# Substitutions in an antibody Fv modelled against an ArsR-family regulator

The starting design was an antibody Fv set against an ArsR-family transcriptional regulator from Acidobacteriota, with its heavy-chain CDR3 lying between the target's helices and a pair of strands. All structures and binding effects here were computed, and none was measured.

Target sequence: MAHAALSLDRFLHAIADPTRRRILCALREKGGCSLDKETGLCASDIEQRVKLAQPTVSHHMRILEKAGVVEAKREGHWRWYRRNEKLIAEMMRGLKGQL

Starting design: VH: EVQLVESGGGLVQPGGSLRLSCAASGLTDDEDYESWVRQAPGKGLEWVSVFDDDGKTYNADSVKGRFTISRDNSKNTLYLQMNSLRAEDTAVYYCARINSAFPKIVWGQGTTVTVSS VL: DIQMTQSPSSLSASVGDRVTITCRASQSIGRKLNWYQQKPGKAPKLLIYAASRLQSGVPSRFSGSGSGTDFTLTISSLQPEDFAIYYCQEDTLINGIPTFGPGTKVDIK

Numbering is sequential along each chain. Heavy-chain Phe102 rested on the target's helices, while both antibody chains surrounded the target stretch from Arg74 to Arg79. This design was the first lead.

## Trial 1

The heavy chain received aspartate in place of Glu31, isoleucine in place of Phe102 and glutamate in place of Lys104. Glu31 had formed a salt bridge with target Arg79, Phe102 had packed against target Ala43, Ser44, Glu47, Gln54 and Val57, and Lys104 had hydrogen-bonded to target Gln54.

The variant scored below the current lead. No reliable pose emerged, and the three effects could not be separated.

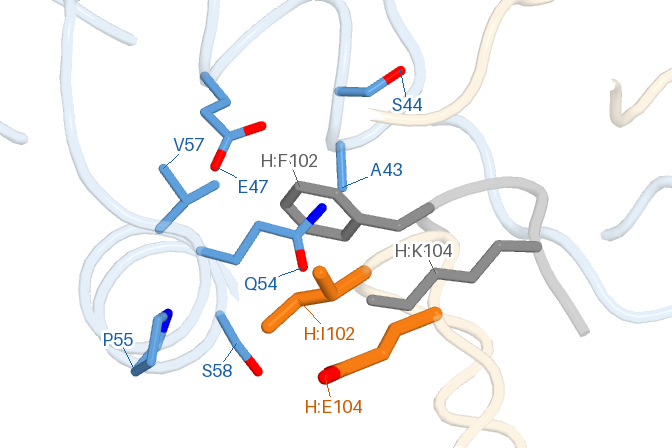
Heavy-chain Ile102 and Glu104 near target Ala43, Gln54 and Val57, with old side chains gray, new ones orange and target residues blue. Each close-up shows one of several predicted models, with close polar atoms joined by dashes; the discussion ignores those that don't recur across predictions.

## Trial 2

Glutamate went in place of heavy-chain Asp53, the salt-bridge partner of target Arg74.

Predicted binding was essentially unchanged, so aspartate stayed. Glu53 made no stable target contact, and heavy-chain CDR3 lost some packing while gaining a hydrogen bond to target Ser44. The bridge may have been dispensable, or its loss offset.

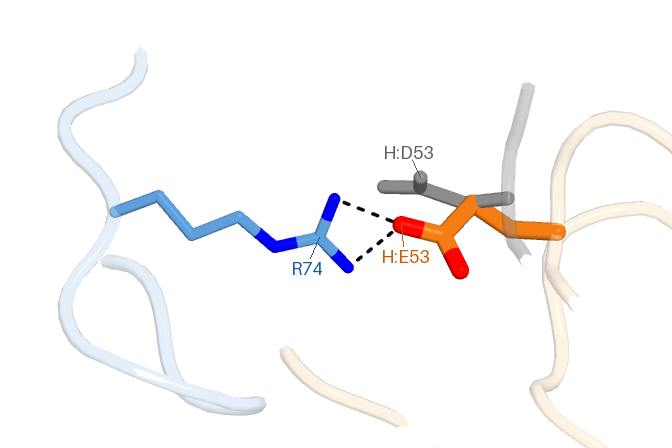
Glutamate in place of heavy-chain Asp53, beside target Arg74.

## Trial 3

Lysine was tried in place of light-chain Arg53, which lay against target Ser34, Leu35 and Asp36, bonding to the Ser34 backbone and pairing with the Asp36 charge.

The two designs scored about level, and arginine remained. Lysine kept the Ser34 and Leu35 contacts but lost Asp36, suggesting that this salt bridge contributed little.

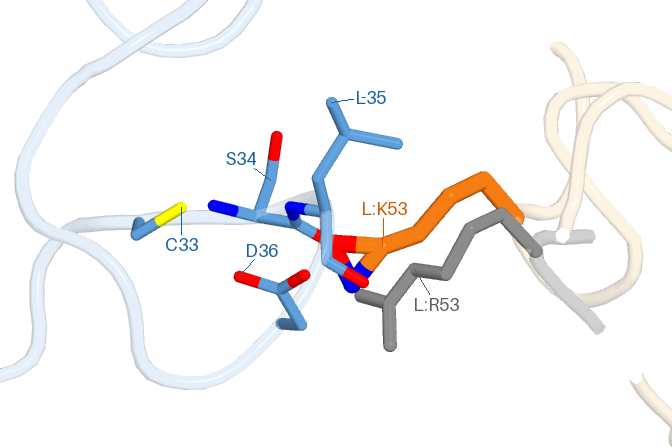
Lysine in place of light-chain Arg53, with target Ser34, Leu35 and Asp36.

## Trial 4

Heavy-chain CDR3 took glutamine in place of Ala101 and arginine in place of Lys104. Ala101 had touched target Tyr81 and shared a backbone hydrogen bond with target Ala43, while Lys104 bonded to target Gln54.

The predicted effect was large and positive, and this variant became the current lead. Gln101 packed against target Ala43, Ser58 and Tyr81 and hydrogen-bonded to the latter two, while Arg104 kept the Gln54 bond. The Ala43 backbone bond and some nearby packing were lost. An amide reaching hydroxyls that alanine could not is a plausible explanation, though neither substitution was tested alone.

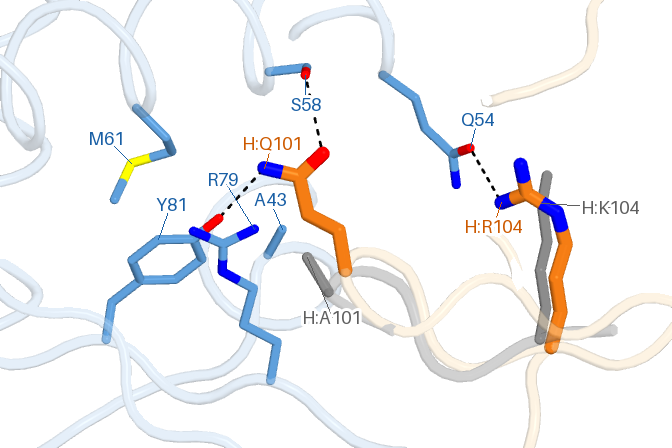
Heavy-chain Gln101 and Arg104 with target Ala43, Gln54, Ser58 and Tyr81.

## Trial 5

Asparagine went in place of light-chain Arg31, a CDR1 residue that only grazed target Ser34 and Leu35 in the current lead.

The calculation disfavored it, and arginine was retained. Asn31 merely brushed target Glu75. Such faint contacts did not explain the result, although removing a positive charge near acidic target residues may have mattered.

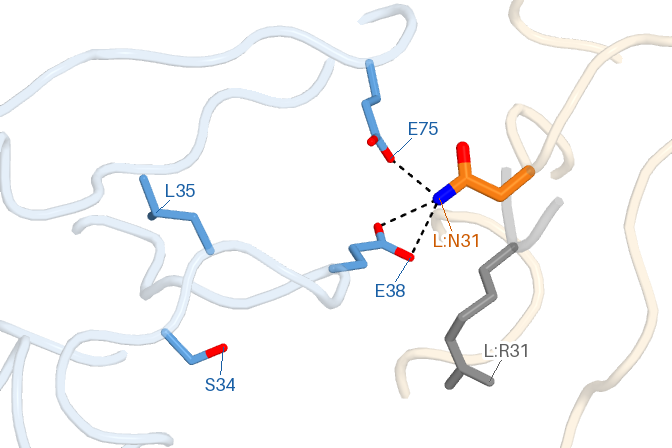
Asparagine in place of light-chain Arg31, near target Ser34, Leu35 and Glu75.

## Trial 6

In the light-chain framework, asparagine was put in place of Tyr49, which packed against target Trp78.

This was predicted to improve binding and was carried forward. Asn49 still touched Trp78, while light-chain Lys32 gained contact with target Gly76 and light-chain Arg53 gained a hydrogen bond to target Ser34. The smaller side chain perhaps let its neighbours settle closer.

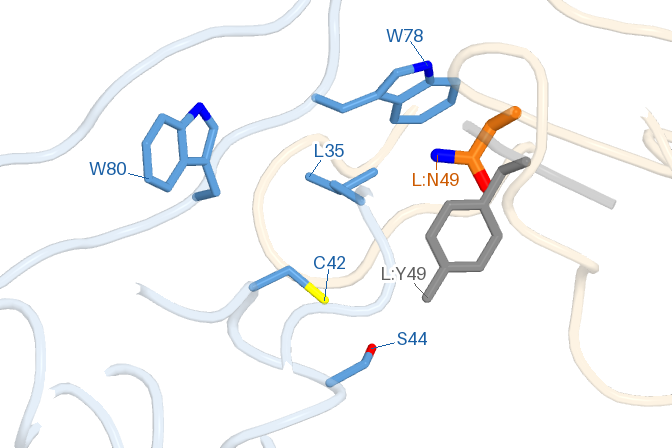
Asparagine in place of light-chain Tyr49, near target Leu35 and Trp78.

## Trial 7

Phenylalanine was tried in place of heavy-chain Ser100, which lay against target Arg79 and bonded to it backbone to backbone.

The variant scored far below the current lead and could not be placed with confidence. A bulky ring probably did not fit where the two backbones ran so close.

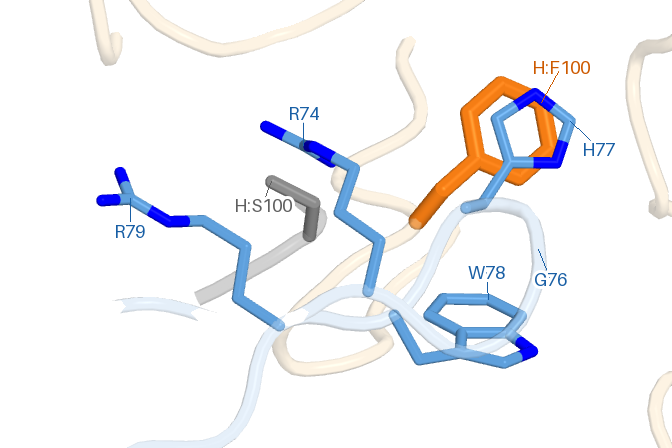
Phenylalanine in place of heavy-chain Ser100, overlaid on the earlier pose near target His77 and Arg79.

## Trial 8

This trial combined leucine in place of heavy-chain Gln101 with aspartate in place of light-chain Ala50. Gln101 had hydrogen-bonded to target Ser58 and Tyr81, whereas Ala50 had scarcely reached target Leu35 and Trp78.

The result was expected to be a much weaker binder, with no dependable pose. Leucine cannot make the amide's hydrogen bonds, and aspartate brought charge near hydrophobic groups. Either could have been responsible.

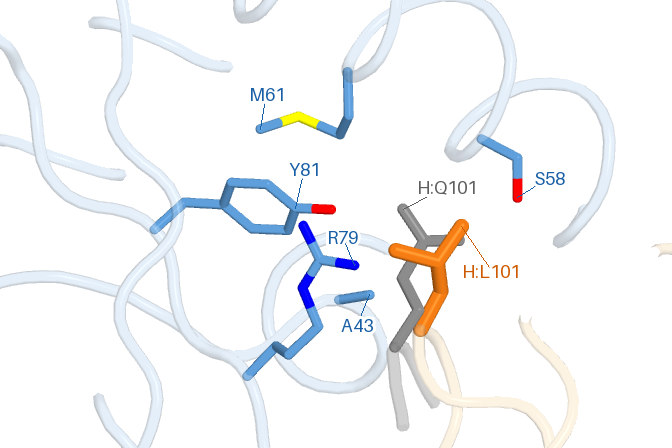
Leucine in place of heavy-chain Gln101, with target Ala43, Ser58 and Tyr81.

## Trial 9

Methionine went in place of heavy-chain Phe102, whose ring then rested on target Ala43, Ser44, Gln54 and Val57.

The calculation strongly disfavored this substitution and left the pose uncertain. Hydrophobicity alone was apparently insufficient, and the site may have required the phenyl ring's particular size and shape.

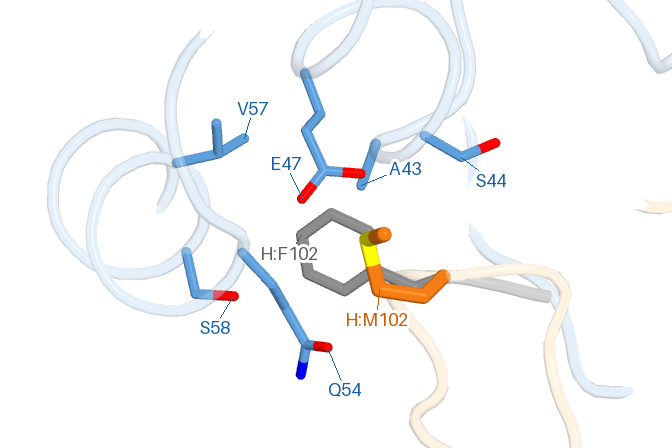
Methionine in place of heavy-chain Phe102, among target Ala43, Ser44, Gln54 and Val57.

## Trial 10

Aspartate was introduced in place of light-chain Lys32, which packed against target Glu75 and Gly76.

The variant scored above the current lead and replaced it. Asp32 hydrogen-bonded to the Gly76 backbone, although it also sat near the negative charge of Glu75. A short acceptor meeting the target's main chain seemingly outweighed that repulsion.

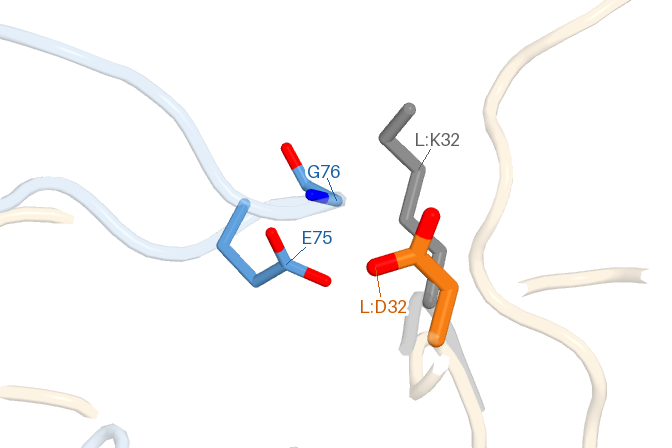
Aspartate in place of light-chain Lys32, beside target Glu75 and Gly76.

## Trial 11

The heavy chain took isoleucine in place of Tyr33 and tryptophan in place of Phe102. Tyr33 had hydrogen-bonded to target Arg74 and packed against target His77, while Phe102 occupied its helical patch.

The pair was predicted to impair binding severely, and no convincing pose was found. Isoleucine lacks tyrosine's ring and hydroxyl, and tryptophan may have been too large, but their contributions were unresolved.

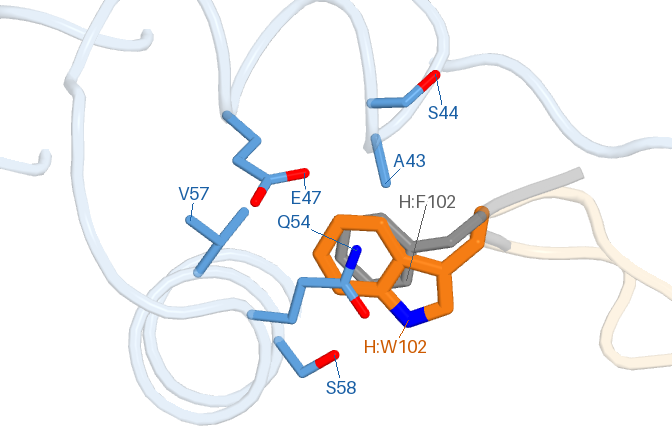
Tryptophan in place of heavy-chain Phe102, near target Ala43, Ser44, Gln54 and Val57.

## Trial 12

The heavy chain received tyrosine in place of Glu31, alanine in place of Ser100 and serine in place of Arg104. Glu31 had paired with target Arg79, Ser100 had bonded to the backbones of target His77 and Arg79, and Arg104 had bonded to target Gln54.

The predicted effect was positive, and all three were carried forward. Tyr31 packed against Arg79, Ala100 kept the Arg79 backbone bond, and Ser104 only grazed target Trp78. Light-chain Asn34 lost its hydrogen bond to Trp78. Aromatic rings often sit well against arginine, but no single substitution could be credited.

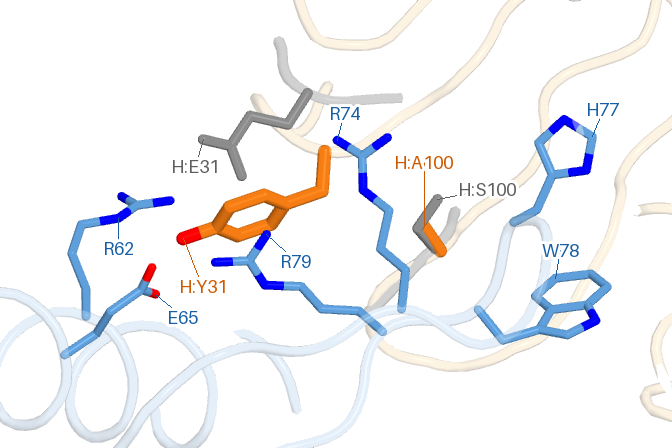
Heavy-chain Tyr31 and Ala100 with target His77, Trp78 and Arg79.

## Trial 13

Tryptophan went in place of heavy-chain Tyr33, which still bonded to target Arg74 and touched target His77.

This variant was expected to be a weaker binder and was dropped. Trp33 packed against both residues without the hydrogen bond. Heavy-chain Asp30 gained a salt bridge to target Arg62, but that apparently did not make up for the missing hydroxyl.

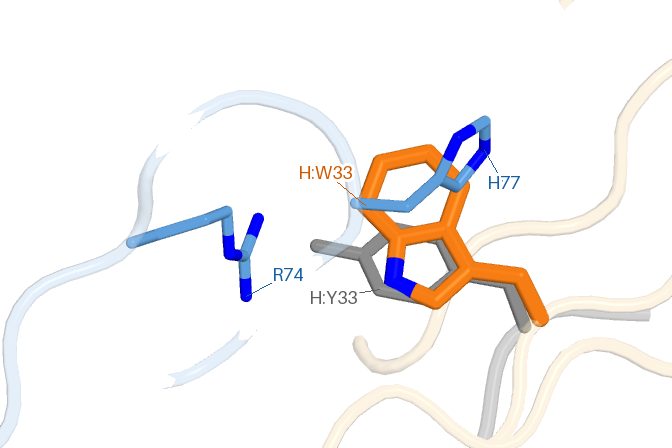
Tryptophan in place of heavy-chain Tyr33, beside target Arg74 and His77.

## Trial 14

The heavy-chain substitutions were phenylalanine in place of Tyr33, the partner of target Arg74 and His77, and leucine in place of Ala100, backbone-bonded to target Arg79.

Together they scored far below the current lead, without a trustworthy pose. Both the lost hydroxyl and the added bulk echoed earlier setbacks at these positions, so either might have contributed.

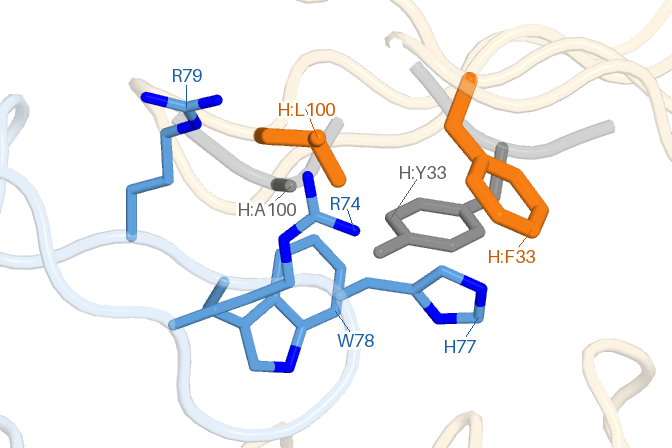
Heavy-chain Phe33 and Leu100 near target Arg74, His77 and Arg79.

## Trial 15

The light chain took glycine in place of Arg53 and tyrosine in place of Asp91. Arg53 had contacted target Ser34 and Leu35, while Asp91, in CDR3, had hydrogen-bonded to target His77, its backbone included, and Trp78.

The predicted effect was strongly negative, and the placement became unreliable. Glycine removed a contacting side chain, and tyrosine probably could not reproduce the compact carboxylate's bonds. Their separate costs were unknown.

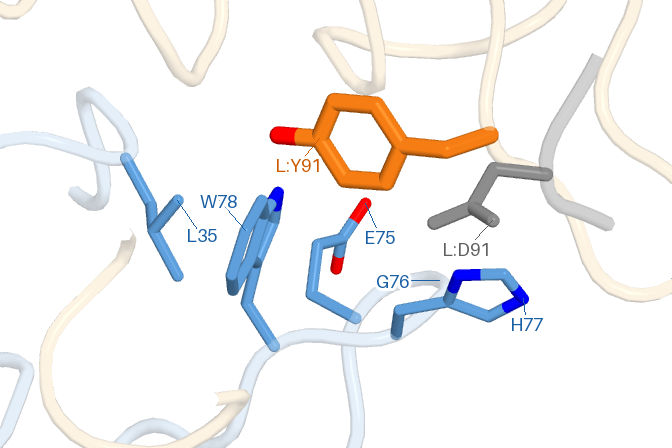
Tyrosine in place of light-chain Asp91, near target Gly76, His77 and Trp78.

## Trial 16

Glycine was tried in place of heavy-chain Ala100, whose backbone bonded to that of target Arg79.

The calculation showed no clear preference, so alanine stayed. Gly100 preserved the bond, consistent with a position that worked through its main chain and mostly needed to stay small.

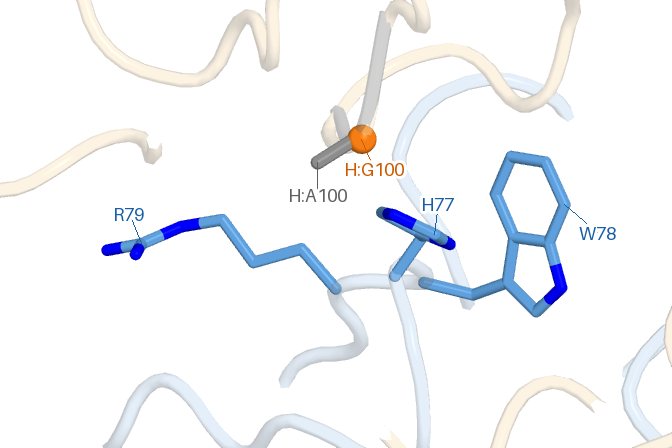
Glycine in place of heavy-chain Ala100, with target His77, Trp78 and Arg79.

## Trial 17

Glycine went in place of both heavy-chain Pro103, which packed against target Cys42 and Trp78, and light-chain Asp91, the hydrogen-bond partner of target His77 and Trp78.

This was predicted to impair binding greatly, and no credible pose resulted. Lost packing, a looser loop and missing hydrogen bonds were all possible causes.

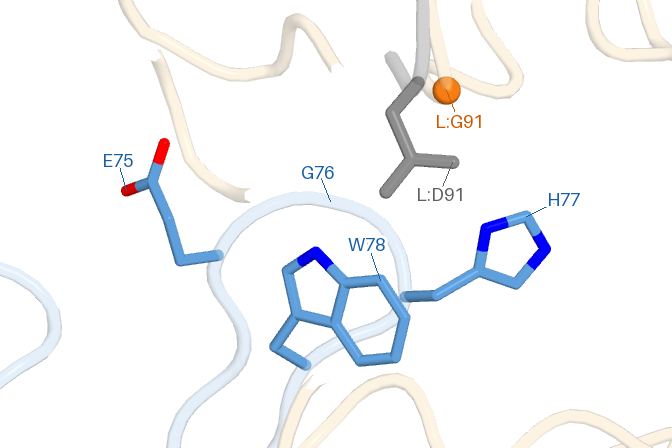
Glycine in place of light-chain Asp91, overlaid on the earlier pose beside target His77 and Trp78.

## The best design and the target's preferences

The best design came from trial 12. It carried heavy-chain Tyr31, Ala100, Gln101 and Ser104 with light-chain Asp32 and Asn49, had a confidently modelled interface, and scored far above the start.

Final design: VH: EVQLVESGGGLVQPGGSLRLSCAASGLTDDYDYESWVRQAPGKGLEWVSVFDDDGKTYNADSVKGRFTISRDNSKNTLYLQMNSLRAEDTAVYYCARINAQFPSIVWGQGTTVTVSS VL: DIQMTQSPSSLSASVGDRVTITCRASQSIGRDLNWYQQKPGKAPKLLINAASRLQSGVPSRFSGSGSGTDFTLTISSLQPEDFAIYYCQEDTLINGIPTFGPGTKVDIK

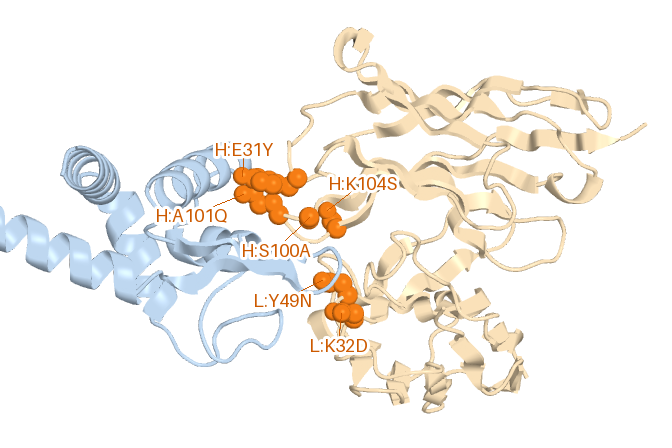
The final complex, with the target pale blue, the binder pale orange and side chains differing from the start as orange spheres.

In the heavy chain, the predictions favored a small residue at 100 against the target Arg79 backbone, phenylalanine at 102 on the helices, and tyrosine at 33 bonding to target Arg74. Glutamine at 101, reaching target Ser58 and Tyr81, and tyrosine at 31, against Arg79, were favored within combinations.

In the light chain, they favored aspartate at 32 for the target Gly76 backbone, asparagine over tyrosine at 49, and arginine over asparagine at 31. Light-chain Asp91 and heavy-chain Pro103 looked worth keeping around target His77 and Trp78, though neither was changed alone.

Several salt bridges appeared expendable, so the calculations seemed to reward close fit and well-placed hydrogen bonds more than charge pairing. They argued against bulk at heavy-chain 100, replacing heavy-chain Phe102, and removing the hydroxyl of heavy-chain Tyr33.